Side-chain replacements in a minibinder against the nickel-type superoxide dismutase maturation protease

The starting design is an 89-residue minibinder with three helices and a tail containing a short strand. Its helices cover a largely hydrophobic face of the target, the nickel-type superoxide dismutase maturation protease from Actinomycetes, while its tail runs alongside a target strand.

Target sequence: MGATGDSAAPELRGPLVTVLVTGPSMVPTLRHGDSVLVRTGGRAVRPGDVVVAVFRSRPDLLVVKRAVRPQDGGWWLRGDNDLVADDSRAYGVADVRGRVLVRYWPRPGRMRRRRI

Starting binder sequence: DLEKIFKKAVKELKKIFKGAIKELKKNGDFDIDDLLKKLKKFFKELIKLKEKEAKKKGVKLADLIKLLANVFTEKGSDDDFEEIGYEDQ

Phe17, in the binder's first helix, rests against target Thr18, Leu37 and Tyr104. The second helix lays Leu36 on target Val102, Pro108 and Gly109, and its Asp33 forms a salt bridge with target Arg110. Binder Phe43, Ile65 and Leu68 gather around target Trp105, and the tail shares backbone hydrogen bonds with target Thr18.

All structures and changes in binding described here are computed predictions, not measurements. Each round makes replacements in the best binder so far, called the reference, and is compared with it.

What does L35V/K40L do in the second helix? Predicted binding is greatly reduced, and the starting design remains the reference. Binder Leu35 originally grazes target Leu37, and binder Lys40 lies against target Pro108. The variant cannot be placed reliably on the target, so its contacts offer no explanation and neither replacement can be singled out.

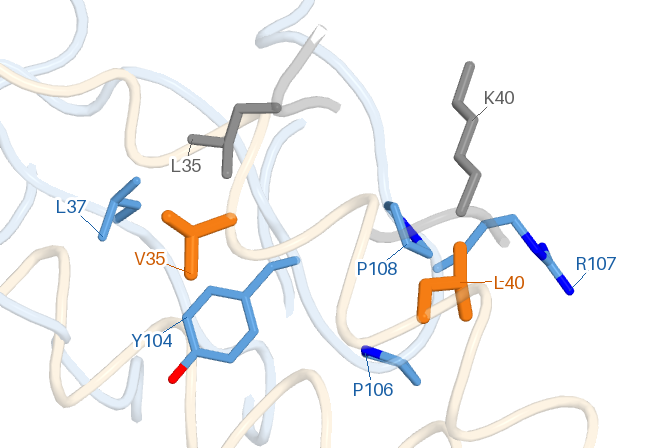
L35V/K40L is laid onto the earlier pose near target Leu37, Tyr104 and Pro108, with old side chains gray, new ones orange and target residues blue. In every panel, a dashed line is a polar contact in that particular model; only those that persist from model to model count as bonds in the text.

How does E82Q/E87I fare in the tail? It scores above the reference and takes its place. The pose shifts: binder residue 82 leaves target Arg13 and Thr18 for Val21, Leu62, Val63 and Val64, and hydrogen-bonds to the target's Thr22 backbone. Binder Ile87 meets target Thr18. Shedding two negative charges may suit this rather nonpolar surface, though the two contributions cannot be separated.

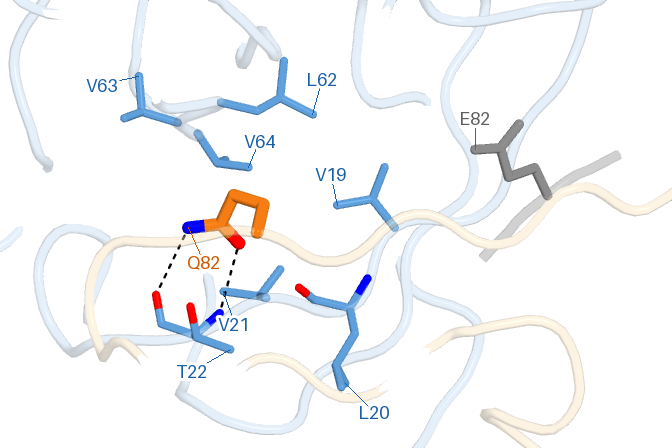
E82Q is shown near target Val21, Thr22 and Leu62 to Val64, with the old binder laid onto the new pose.

What follows from F17S/D80M/Q82Y? Predicted affinity decreases sharply. In a shifted pose, binder Ser17 loses the phenylalanine's contacts with target Leu37 and Tyr104, binder Tyr82 only skims the surface, and binder Met80 finds no steady partner. Lost packing in either the first helix or the tail could be responsible.

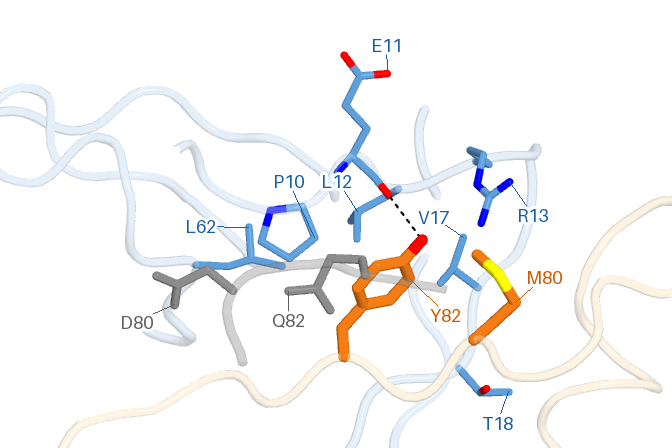
D80M/Q82Y is shown near target Arg13, Val17 and Thr18, with the old binder laid onto the new pose.

What is the effect of F43S in the second helix? Predicted binding is essentially unchanged, so the reference stays. The serine gives up target Tyr104 but keeps Trp105, reaches Pro108 and hydrogen-bonds to the Pro106 backbone. Binder Leu13 and Leu46 gain contact with target Tyr104 and Trp105 respectively, perhaps compensating for the missing ring.

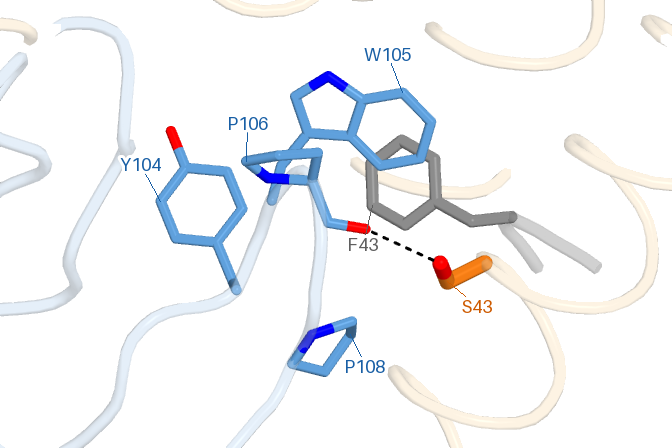
F43S is shown beside target Tyr104, Trp105, Pro106 and Pro108.

How does I65W in the third helix compare? It is expected to hurt. Both side chains lean on target Trp105, so the larger ring finds no new partner, while binder Glu83 loses its packing against target Leu20. The extra bulk may disturb how the binder sits.

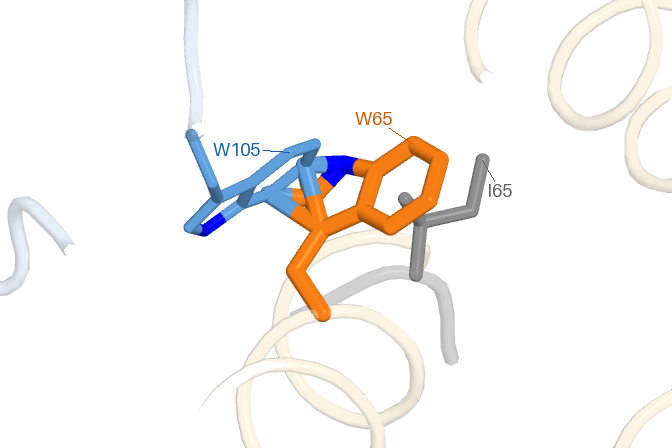
I65W is shown beside target Trp105.

What happens with L36N in the second helix? The variant scores far below the reference. Leucine covers target Val102, Pro108 and Gly109, whereas asparagine reaches only target Arg110. Since the two side chains are similar in size and nothing else is replaced, this patch appears to need a nonpolar partner.

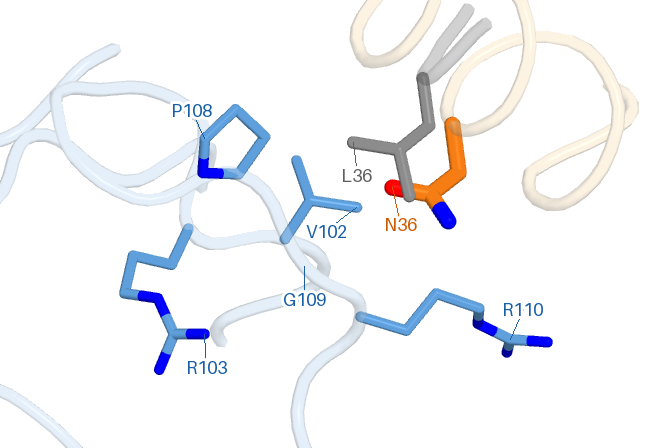
L36N is shown with target Val102, Pro108, Gly109 and Arg110.

Where does F43S/F81L/E83S rank? Predicted binding is greatly improved, and this variant becomes the reference. The pose shifts, and binder Ser43 again bonds to the target's Pro106 backbone. Binder residue 83 trades backbone pairing with target Leu20 for a hydrogen bond to Thr18, while binder residue 81 leaves target Thr22 and Leu61 and retains only glancing contacts. F43S alone makes little difference, so the gain probably depends on one or both tail replacements, possibly acting together with it.

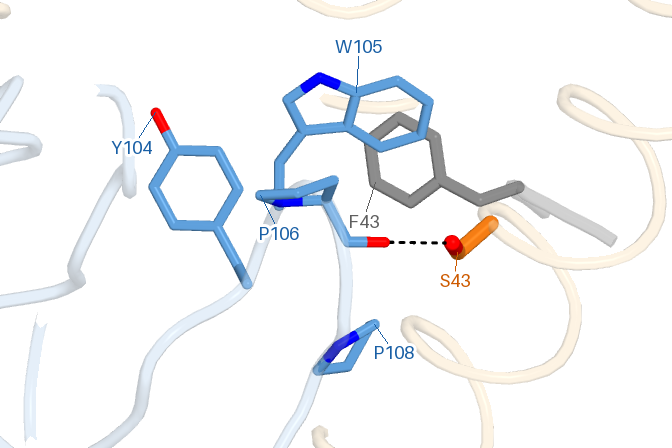
F43S is shown with target Tyr104, Trp105, Pro106 and Pro108.

What does F42N do in the second helix? Predicted affinity decreases. The binder's phenylalanine lies against target Trp105, and asparagine makes no lasting contact. The likely cost is lost nonpolar cover for the tryptophan ring.

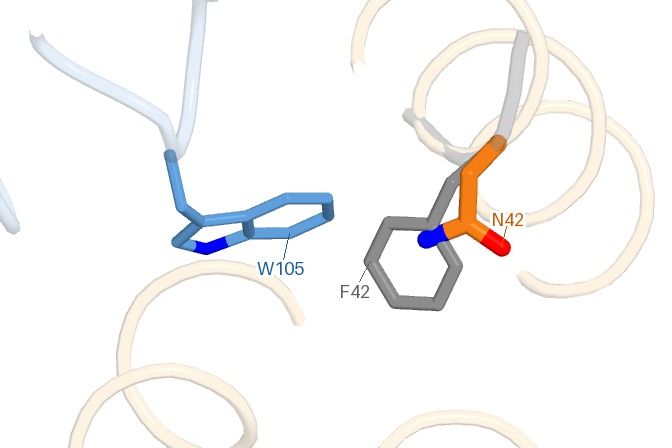
F42N is shown next to target Trp105.

How does F17L/G28Y/A69M turn out? It is expected to hurt badly. Binder Leu17 keeps target Tyr104 but loses Thr18 and Leu37, and binder Tyr28, like the glycine before it, merely brushes target Arg39. Binder Met69 reaches target Trp105, but binder Ile47 loses its contact there and Ile65 its backbone hydrogen bond. Thinner packing at position 17 and crowding around the tryptophan are both plausible causes.

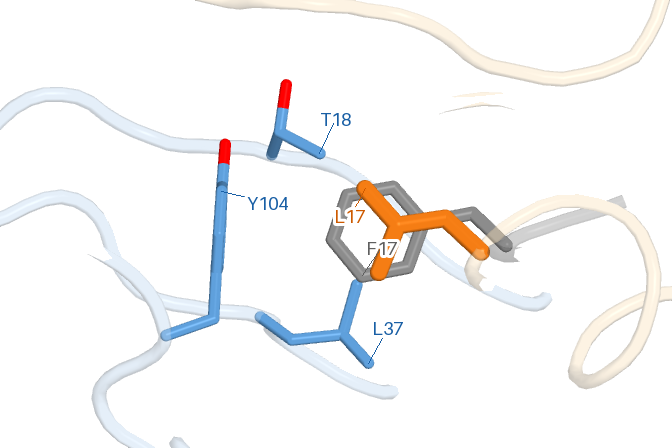
F17L is shown with target Thr18, Leu37 and Tyr104.

What comes of K50L in the second helix? Predicted affinity increases, and the replacement is carried into a new reference. The lysine has no steady partner, whereas leucine settles against target Trp105. It probably extends the binder's hydrophobic cluster around that ring.

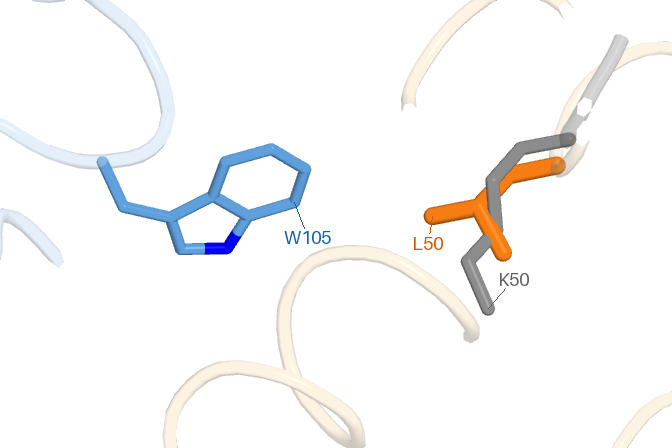
K50L is shown next to target Trp105.

How does V71K/T73V/S77N fare in the third helix and following loop? It scores about level with the reference and is not kept. Binder Val73 gains firmer contact with target Leu20, but binder Ile84 loses target Leu12. Binder Lys71 and Asn77 have no steady target partners, which may explain why they are tolerated.

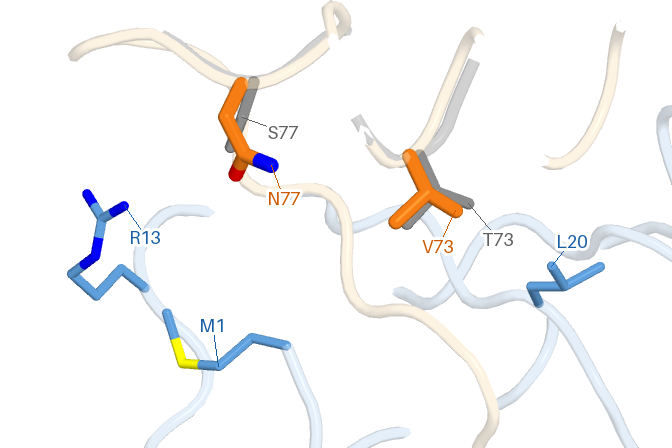
T73V/S77N is shown with target Met1, Arg13 and Leu20.

What does Q82A/Y86H/Q89V do to the tail? Predicted binding is about the same, and the reference stands. Binder Ala82 loses hydrogen bonds to target Glu11 and Arg13 but keeps backbone pairing with Thr18. Binder His86 lacks the tyrosine's contacts with target Leu62 to Val64, while binder Val89 gains packing and backbone bonds around target Thr22 and Ser25. These gains and losses may cancel.

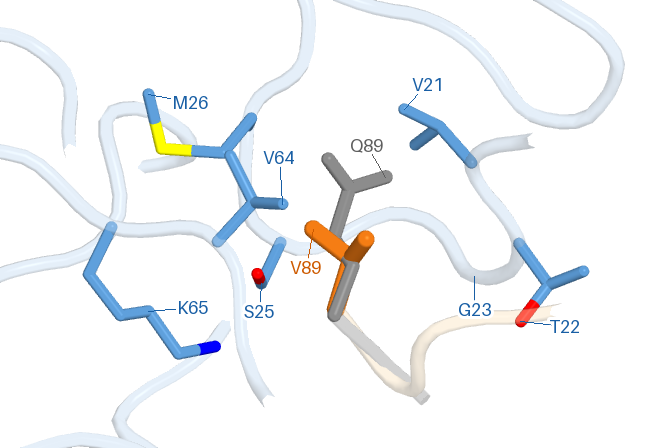
Q89V is shown with target Val21, Thr22, Gly23, Ser25 and Met26.

What is the effect of Q89E? Predicted affinity hardly moves, so it is not adopted. The binder's terminal residue loses a backbone hydrogen bond to target Lys65 and only grazes target Thr22, Gly23, Arg58 and Leu61. That bond seems to contribute little.

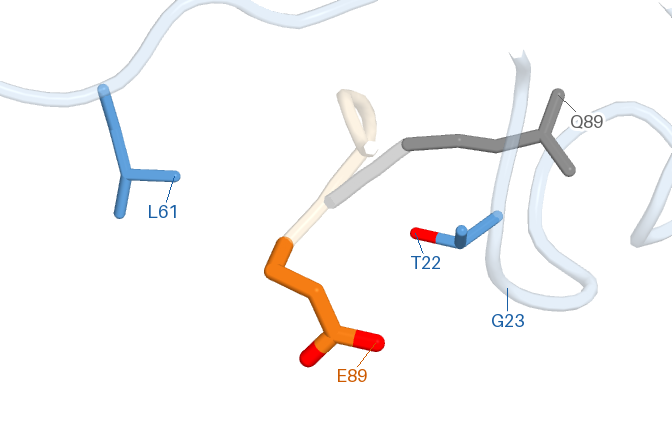
Q89E is shown near target Thr22, Gly23 and Leu61, with the old binder laid onto the new pose.

How does D33E/Y86R compare? It is expected neither to help nor to hurt appreciably, leaving the reference in place. Binder Glu33 retains the negative charge and the salt bridge to target Arg110. Binder Arg86 touches only target Thr22, giving up the tyrosine's broad packing and backbone bonds. The contacts do not explain why this costs so little.

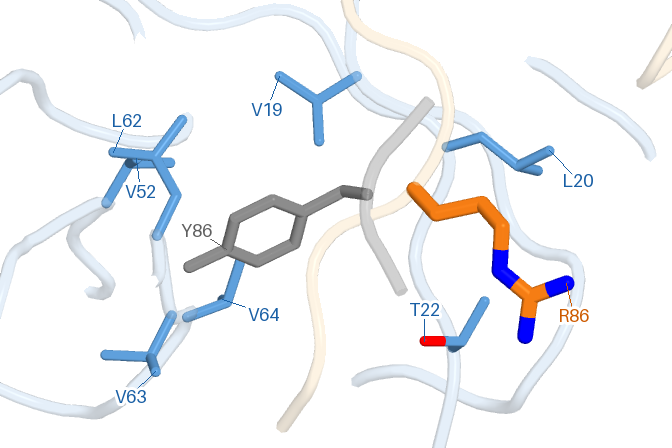
Y86R is shown with target Val19, Leu20, Thr22 and Leu62 to Val64.

What happens with F17W/D33Y/I87Q? Predicted binding is severely reduced. In the reference, these positions supply packing around target Leu37, the salt bridge to target Arg110 and a backbone bond to target Thr22. No trustworthy pose emerges for the variant. Tryptophan may be too large, and tyrosine cannot keep the salt bridge, but the cause remains uncertain.

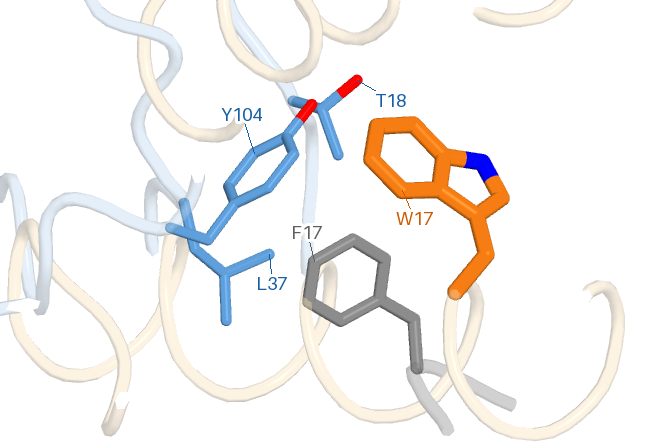
F17W is laid onto the earlier pose beside target Thr18, Leu37 and Tyr104.

Where does I21R/I84L/Y86D rank? It scores roughly even with the reference, which stays. Binder Arg21 still touches target Leu16, presumably through its hydrocarbon stem, and binder Leu84 preserves backbone pairing with target Thr18 and Leu20. Binder Asp86 loses much of the tyrosine's packing but still pairs with target Leu20. Backbone pairing may make this stretch tolerant of different side chains.

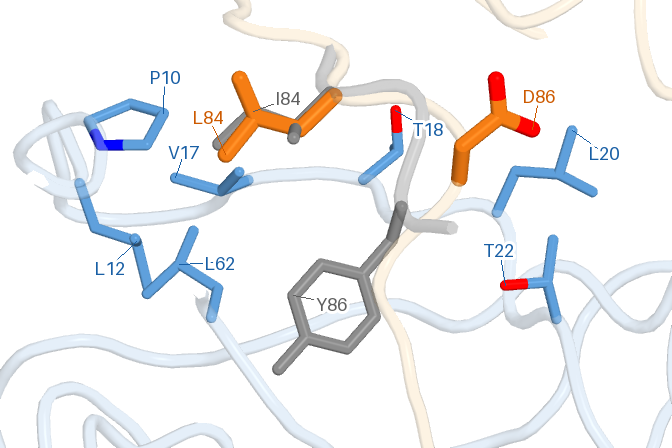
I84L/Y86D is shown with target Leu12, Val17, Thr18, Leu20 and Thr22.

What follows from A20P/L39F? Predicted binding is practically unchanged, and neither replacement is kept. Binder Phe39 meets target Tyr104 and Pro108 just as leucine does. Binder Pro20 stays at the fringe of target Leu16, a residue that binder Ile21 loses and binder Leu81 picks up. Proline often disrupts helices, but no net penalty appears here.

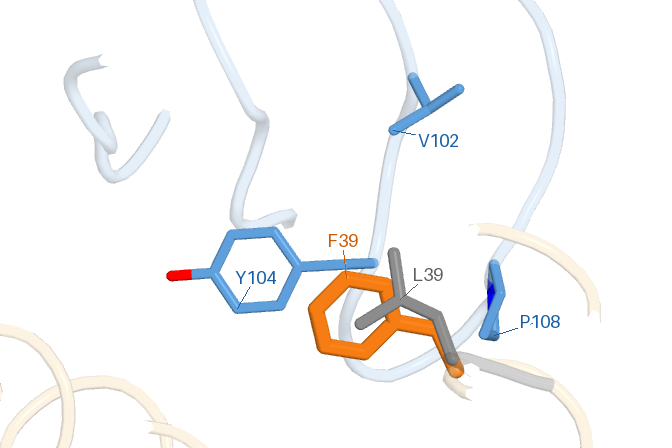
L39F is shown with target Val102, Tyr104 and Pro108.

The best design overall is the reference established by K50L, carrying F43S/K50L/F81L/E82Q/E83S/E87I. It scores far above the starting design, and its interface is predicted with confidence.

Final binder sequence: DLEKIFKKAVKELKKIFKGAIKELKKNGDFDIDDLLKKLKKFSKELIKLLEKEAKKKGVKLADLIKLLANVFTEKGSDDDLQSIGYIDQ

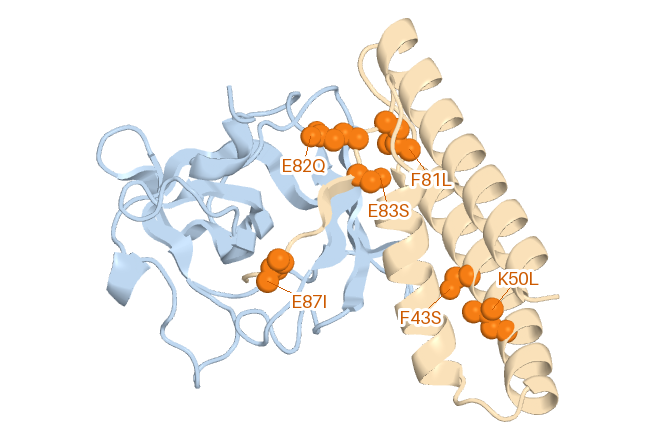
The final complex shows the target in pale blue and the binder in pale orange, with side chains that differ from the start as orange spheres.

The predictions favor a binder that covers the target's nonpolar face with well-fitted hydrophobic side chains. The clearest cases are binder Leu36 against target Val102, Pro108 and Gly109, and binder Phe42 and Leu50 against target Trp105. Phenylalanine also looks preferable at binder position 17, although its alternatives appear only alongside other replacements. Binder position 43 accepts a serine that bonds to the target backbone, and either acidic residue at position 33 pairs with target Arg110.

In the tail, the predictions favor backbone pairing along target Thr18, Leu20 and Thr22, with uncharged residues in place of the glutamates at binder positions 82, 83 and 87, though their individual contributions are unresolved. Binder positions 86 and 89 tolerate varied side chains. The changes to avoid are polar residues such as asparagine at binder positions 36 and 42, tryptophan's bulk at 65, the L35V/K40L pair and, probably, a smaller or larger side chain at 17.